Nanobody mutations at the surface of an SCP2 domain

A leucine on one of the target's helices is the landmark of this site, a hydrophobic side chain offered to the binder about a turn away from two glutamates. The target is an SCP2 domain-containing protein from an Acidimicrobiia bacterium, and the binder is a nanobody. All structures and binding effects here are computed, not measured.

Target sequence: MRDPQYRRGLVLEYLSDEWIQEADAALEASGLRAPDGERFAVEQRVGEVVFHMVFDSSGVSVRTGAASDPAVVFCQSWDTAVAIAQGEQSAEEAVLNGEITFEGDPMALLSHRRLLAHAEDVFADVRARTAWDT

Starting nanobody: QVQLQESGGGLVQAGGSLRLSCAASGSISGNNAMGWYRQAPGKEREFVAAIFSSGRTNYADSVKGRFTISRDNAKNTVYLQMNSLKPEDTAVYYCAVLEGRFFPTLYWGQGTQVTVSS

Predicted structure:
Amino acid sequence: MRDPQYRRGLVLEYLSDEWIQEADAALEASGLRAPDGERFAVEQRVGEVVFHMVFDSSGVSVRTGAASDPAVVFCQSWDTAVAIAQGEQSAEEAVLNGEITFEGDPMALLSHRRLLAHAEDVFADVRARTAWDT
Amino acid sequence: QVQLQESGGGLVQAGGSLRLSCAASGSISGNNAMGWYRQAPGKEREFVAAIFSSGRTNYADSVKGRFTISRDNAKNTVYLQMNSLKPEDTAVYYCAVLEGRFFPTLYWGQGTQVTVSS
């Protein structure tokens, strides 16, 4: 029986370098990948934080910084992103209220819908260890 | 895959009314919005109205008071009642579904033409 005083999981500041590293590790461990011959990137701008995800046949990654050729760029304030990540606001409402804007064509993501949904599920474990205070 | 089928478009005189409907088939998340966008020739697609699964609604300023959106959640169907139509309402009207927690995705139908003659 393991020691009941085991260390609680590390608390990660949302979208910090450490948070992004943990999200990337979780995506790598998931084995998610795009079909052979496909590659696309999604960029997120959350206040002053910029990061992006790349989906290709070798896997799914997340990195700090802008993507070189994003299919879509999503832009939102810090407060909007935190509310959505915590389940306090829906992403649908935020887009329709203009709280999330985008560049590119979100229809480009339609053929990747299942893969994107699976990537969102991978983030659930990282969210359990996330600090949302600014 | 989600499929969207619009109906109810047509030709109407200014001041008239039309009712659009859109049925969604396939699996849609329970936390979504359905709505309408429109695109006039030579213009970008613009938001018209949306309704959430909760029943909350949003409208573009240009249609407030004239258009009413409603939803039948059991049928995954959204309706747009368009009253007091104006020539500037002439456009292709696209049914849309928006979903996703971190990666909002937007699905469009093929559209239905609405033409308002003066």

Numbering is sequential along each chain and follows no antibody scheme. The leucine is target Leu96, initially surrounded by binder Tyr37, Phe47, Ala50, Phe52 and Leu98. Every mutation is in the binder, and each variant is built on and compared with the best design so far, which I call the working design.

The first variant combines p.Arg56Pro in CDR2 with p.Arg101Pro and p.Pro104Ser in CDR3. Arg56 forms a salt bridge with target Glu93, Arg101 pairs with target Glu120 and Asp121, and Pro104 rests on target Phe74, Ala91 and Val95. If these mutations are made, the nanobody is predicted to bind worse. No reliable pose emerges, so lost charge pairing and altered loop shape are only possible reasons.

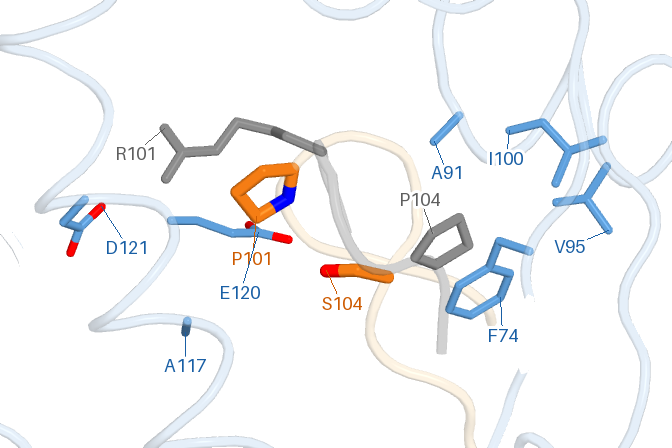
p.Arg101Pro and p.Pro104Ser overlaid on the earlier pose near target Phe74, Val95 and Glu120, with old side chains gray, new ones orange and target residues blue. Dashes in these pictures mark polar contacts in a single prediction; the discussion ignores those that don't recur across predictions.

Next come p.Phe52Leu, p.Arg101Lys and p.Thr105Gly. Phe52 in CDR2 lies against target Glu92, Glu93 and Leu96, Arg101 has its salt bridges, and Thr105 in CDR3 touches target Leu109. Were the binder to take these on, the expected result would be weaker binding. The complex cannot be modelled with confidence, though smaller side chains at 52 and 105 plausibly give up packing.

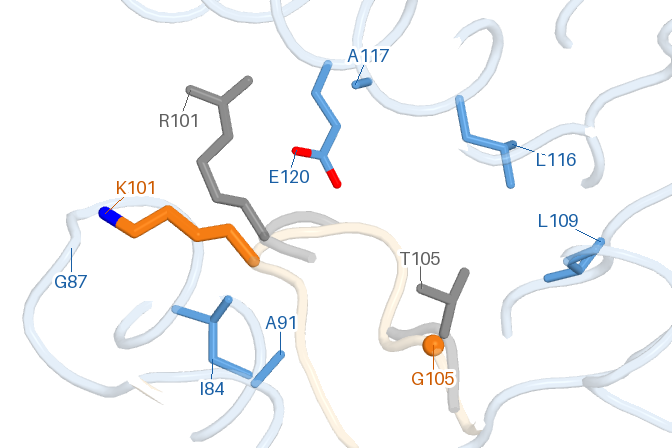
p.Arg101Lys and p.Thr105Gly with target Leu109, Leu116 and Glu120.

Another variant carries p.Phe52Tyr, p.Gly100Asn and p.Pro104Leu. Phe52 and Pro104 sit as described, while Gly100 in CDR3 only grazes target Ala91, Glu92 and Glu120. From what the model says, the combination likely diminishes binding. Its placement is uncertain, but added bulk at 100 or 104 may keep the loop from settling.

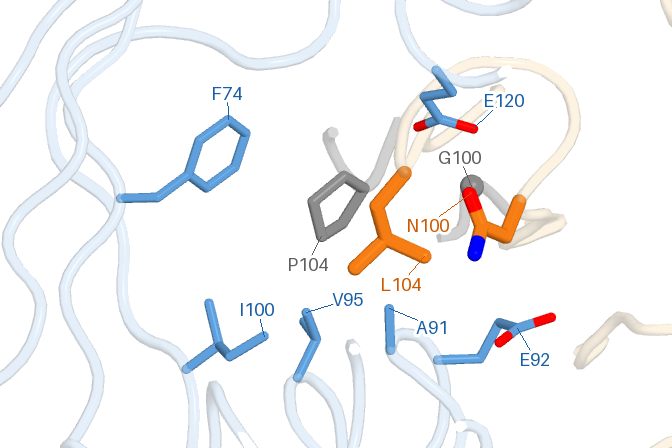
p.Pro104Leu and p.Gly100Asn overlaid on the earlier pose beside target Phe74, Ala91, Glu92 and Val95.

On its own, p.Phe103Met replaces a CDR3 ring that contacts target Met53, Leu116, Glu120 and Phe123. With this mutation, the nanobody is predicted to bind about equally well, and the starting sequence remains the working design. Methionine keeps the Leu116 contact and a backbone hydrogen bond to Glu120. Binder Gly100 gains hydrogen bonds to target Ala91 and Glu92, which may offset the lost packing.

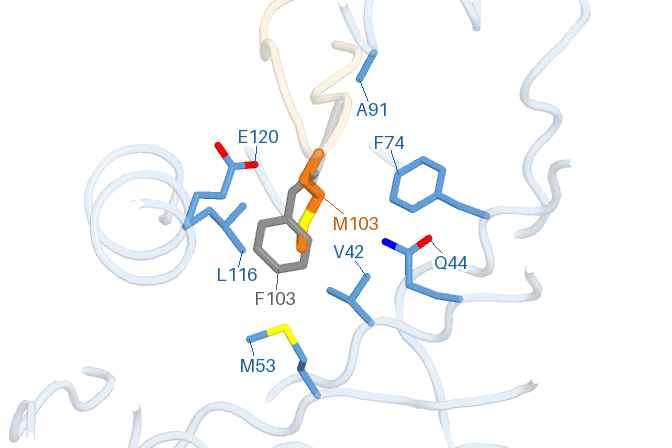
p.Phe103Met among target Met53, Leu116 and Glu120.

Staying in CDR3, take p.Glu99Tyr, p.Phe103Ile and p.Pro104Gly. Glu99 makes a salt bridge with target Arg113, while Phe103 and Pro104 cover hydrophobic residues including target Leu116 and Phe74. Adopting all three would bring a predicted loss of binding. There is no dependable pose to inspect, but removing a charge pair and loosening the backbone could both contribute.

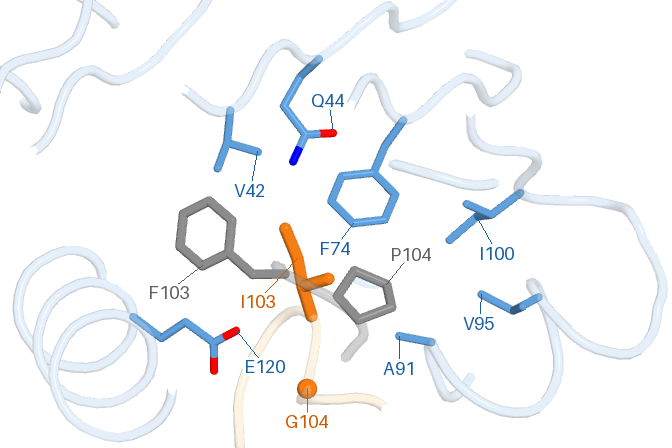
p.Phe103Ile and p.Pro104Gly overlaid on the earlier pose near target Val42, Phe74, Val95 and Glu120.

The next set is p.Gly30Ser, p.Leu98Ala and p.Leu106Met. Gly30 in CDR1 has no stable contact. In CDR3, Leu98 meets target Glu92, Val95 and Leu96, and Leu106 just brushes target Pro106 and Met107. The model suggests that this set enhances binding, and it becomes the working design. Ala98 keeps the Glu92 contact, Met106 reaches Val95 and Leu96, and Ser30 stays unengaged. Binder Tyr37 also gains a hydrogen bond to the target Leu96 backbone. Shortening one side chain may make room for the flexible methionine, although no mutation is tested separately.

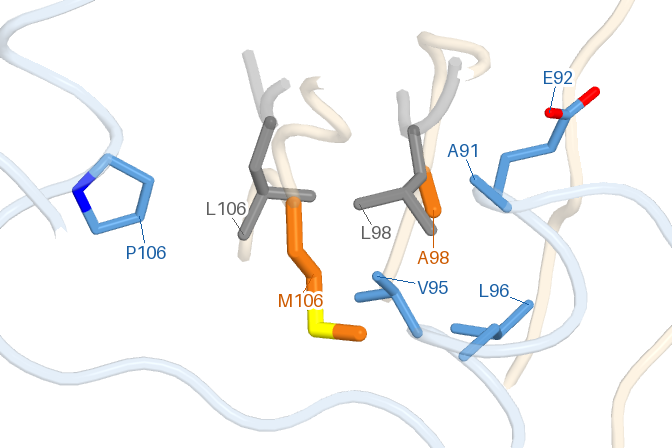
p.Leu98Ala and p.Leu106Met with target Glu92, Val95, Leu96 and Pro106.

In CDR1, p.Asn32Ala removes an amide that scarcely reaches target Glu92. If it is made, the nanobody is expected to bind better, so it is carried forward. Ala32 has no persistent contact, while binder Gly100 gains a backbone hydrogen bond to target Glu92 and some CDR3 packing is lost. The contacts do not clearly explain the gain, which may be indirect.

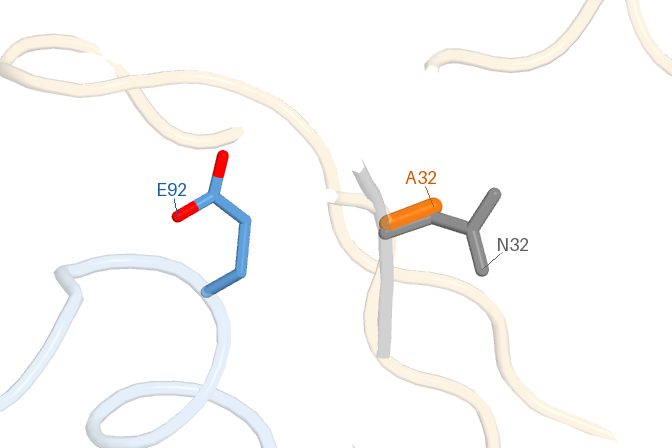
p.Asn32Ala beside target Glu92.

Now consider p.Phe52Met, p.Gly100Glu and p.Pro104Phe. At this stage Phe52 touches target Glu93, Gly100 bonds to target Glu92, and Pro104 lies on target Phe74 and Val95. Were the binder to take these on, the computed result would be a large loss of binding. No trustworthy pose is found. A carboxylate near Glu92 and a large ring in the proline's place are both reasonable suspects.

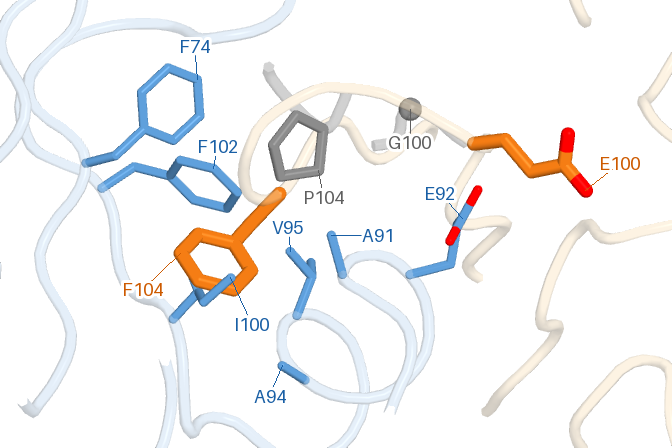
p.Pro104Phe and p.Gly100Glu overlaid on the earlier pose near target Phe74, Glu92 and Val95.

The following variant pairs p.Ala33Gln in CDR1 with p.Phe102Tyr in CDR3. Ala33 touches target Glu92 and Leu96. Binder Phe102 lies against target Glu120, Phe123 and Arg127, with backbone hydrogen bonds to target Gln44 and Glu120. According to the model, the pair likely enhances binding greatly, and both join the working design.

Gln33 retains the Glu92 contact, and Tyr102 stays against Glu120 and Arg127. Binder Tyr37 gains packing against target Leu96 and Phe102 and a hydrogen bond to the target Val95 backbone, while CDR2 loses polar links to target Glu93 and Asn97. A closer fit of the framework might explain the gain, but neither mutation can be credited alone.

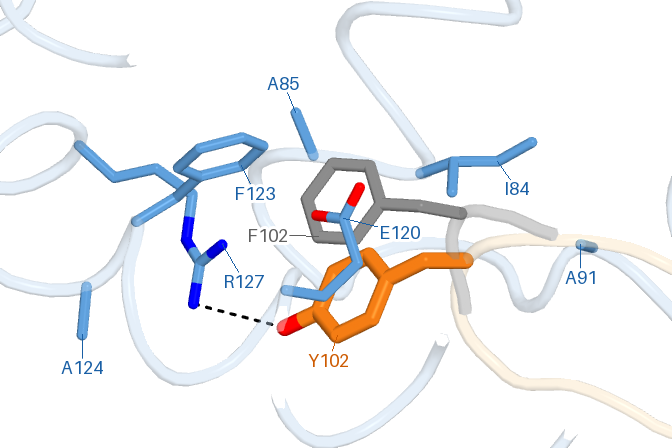
p.Phe102Tyr among target Ile84, Glu120, Phe123 and Arg127.

With p.Gly35Ser and p.Glu99Asp, both original residues are at the fringe of contact, Gly35 in CDR1 near target Leu96 and Glu99 now only skimming target Glu92 and Arg113. If both are made, predicted binding stays about the same, and neither is kept. Ser35 meets Leu96, and Asp99 forms a salt bridge with Arg113 but also approaches the negative Glu92. Attraction and repulsion may roughly cancel.

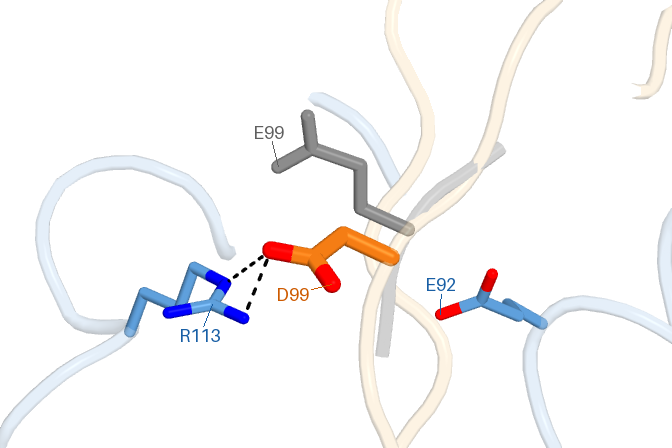
p.Glu99Asp with target Glu92 and Arg113.

At the end of CDR3, p.Tyr107His changes a residue that leans on target Leu110 and hydrogen bonds to target Arg113. Taking it on would leave modelled binding essentially unchanged, so tyrosine stays. Histidine keeps the Leu110 contact without the hydrogen bond, and binder Met106 picks up target Val95. That bond seems either modest in value or compensated.

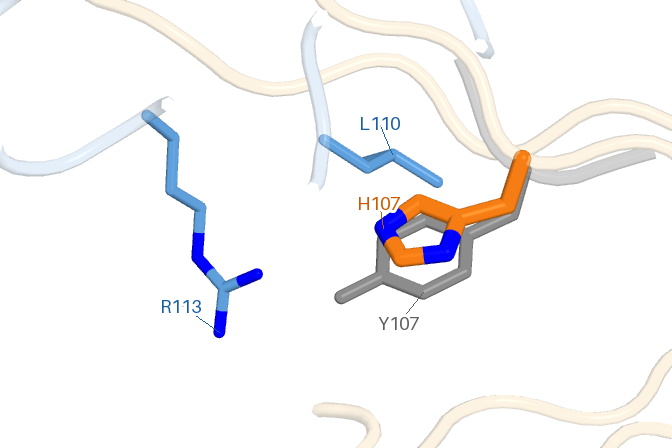
p.Tyr107His beside target Leu110 and Arg113.

Then come p.Phe52Leu and p.Gly100Lys. Phe52 currently covers target Glu93 and Leu96, and Gly100 makes backbone-to-backbone hydrogen bonds with target Ala91 and Glu92. The model indicates that this pair likely weakens binding severely. It gives no convincing pose. Lysine might look attractive beside a glutamate, but such a close backbone approach may leave no space for a side chain, and losing the ring at 52 could also matter.

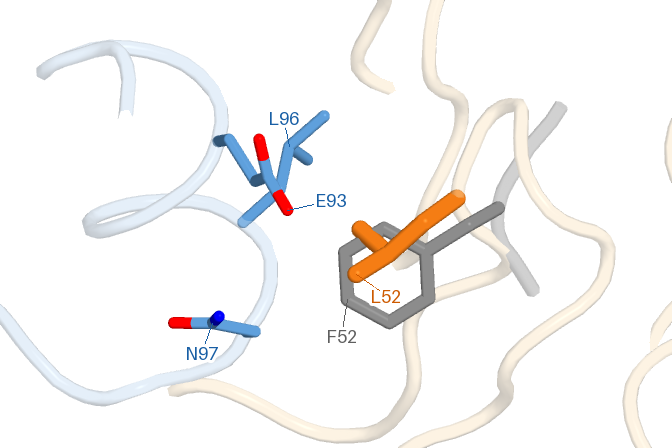
p.Phe52Leu with target Glu93, Leu96 and Asn97.

Another CDR3 variant brings together p.Arg101Lys, p.Phe103Tyr and p.Thr105Arg. Arg101 now bonds through its backbone to target Ala91, Phe103 contacts target Val42, Leu116 and Glu120, and Thr105 touches target Leu109 and Leu110. If these are made, the nanobody is predicted to bind better, and this becomes the working design.

Lys101 preserves the backbone bond, Tyr103 sits against target Val42, Gln44 and Glu120, and Arg105 stretches along target Leu109, Leu110 and Arg113. Binder Tyr102 also gains contact with target Ile84 and Ala85. Arginine has a long hydrocarbon stem, and the added packing across the loop may outweigh the repulsion near Arg113, though the individual contributions are unresolved.

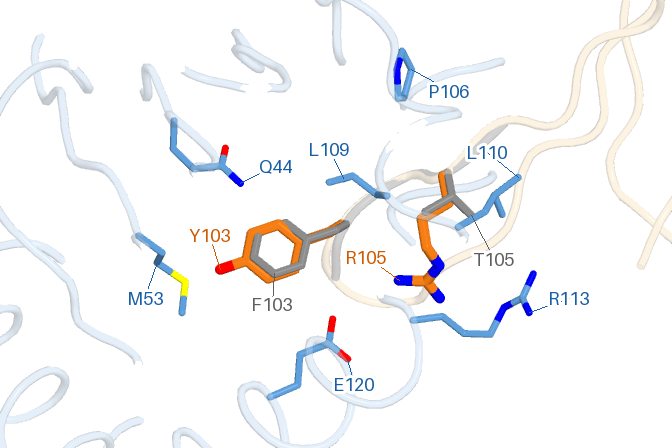
p.Phe103Tyr and p.Thr105Arg among target Gln44, Leu109, Leu110, Arg113 and Glu120.

Next are p.Phe52Leu, p.Tyr102Ser and p.Pro104Thr. Phe52 spans target Glu93, Leu96 and Asn97. Tyr102 contacts target Ile84, Ala85 and Glu120 and hydrogen bonds to target Arg127, while Pro104 nestles against target Phe74, Ala91, Val95 and Ile100. Were the binder to adopt these, predicted binding would fall sharply. The new contacts cannot be assigned reliably, but disturbing three well-packed positions is a likely cause.

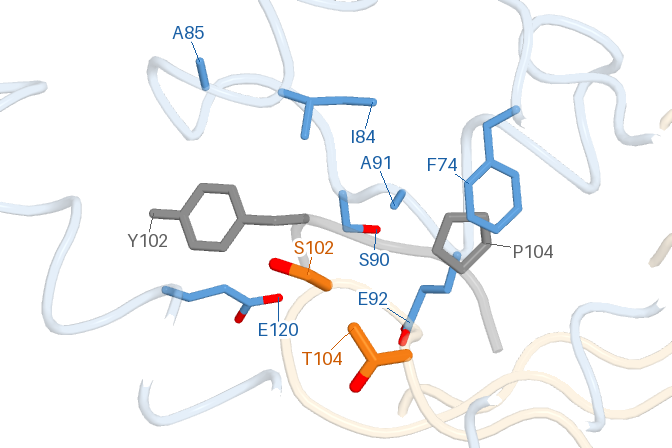
p.Tyr102Ser and p.Pro104Thr overlaid on the earlier pose near target Phe74, Ile84, Ala85 and Glu120.

In CDR2, p.Asn58Asp alters a residue that hydrogen bonds to the backbone of target Leu96 and touches target Asn97. From what the model says, this mutation alone likely diminishes binding greatly. The pose is unresolved, but the chemistry suggests a reason. Asparagine can donate a hydrogen bond to a backbone carbonyl, whereas aspartate would face that oxygen with a negative charge.

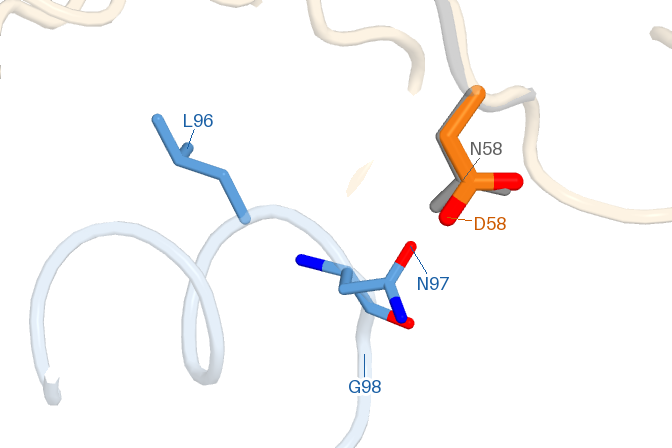
p.Asn58Asp overlaid on the earlier pose beside target Leu96, Asn97 and Gly98.

The best design overall carries p.Gly30Ser, p.Asn32Ala, p.Ala33Gln, p.Leu98Ala, p.Arg101Lys, p.Phe102Tyr, p.Phe103Tyr, p.Thr105Arg and p.Leu106Met. It is predicted to bind far better than the start, with a confidently modelled interface.

Final nanobody: QVQLQESGGGLVQAGGSLRLSCAASGSISSNAQMGWYRQAPGKEREFVAAIFSSGRTNYADSVKGRFTISRDNAKNTVYLQMNSLKPEDTAVYYCAVAEGKYYPRMYWGQGTQVTVSS

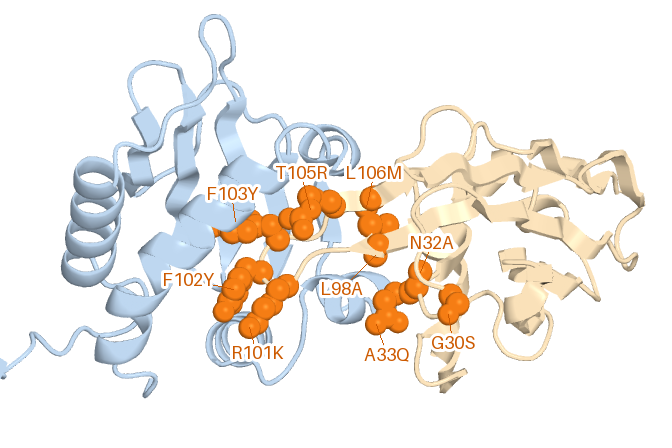
The whole final complex, with the target pale blue, the binder pale orange and side chains that differ from the start as orange spheres.

For this target, the predictions favor a hydrophobic cradle around target Leu96, built from binder Tyr37, Phe47, Ala50 and Phe52, with a neutral hydrogen bond donor at binder position 58. In CDR3 they favor Gly100 close to the backbone of target Ala91 and Glu92, and Pro104 against target Phe74 and Val95. The best design has tyrosines at binder positions 102 and 103, which suit a mixed polar and hydrophobic surface, although methionine can stand in for phenylalanine at 103. Small side chains at binder positions 32 and 98 and long ones at 33, 105 and 106 also fare well, with only Ala32 tested alone.

The clearest thing to avoid is aspartate at binder position 58. Every variant that replaces binder Phe52, Gly100 or Pro104 is also predicted to bind worse. Those mutations always come with others, so their separate costs are unknown, but the predictions favor keeping the ring, the glycine and the proline.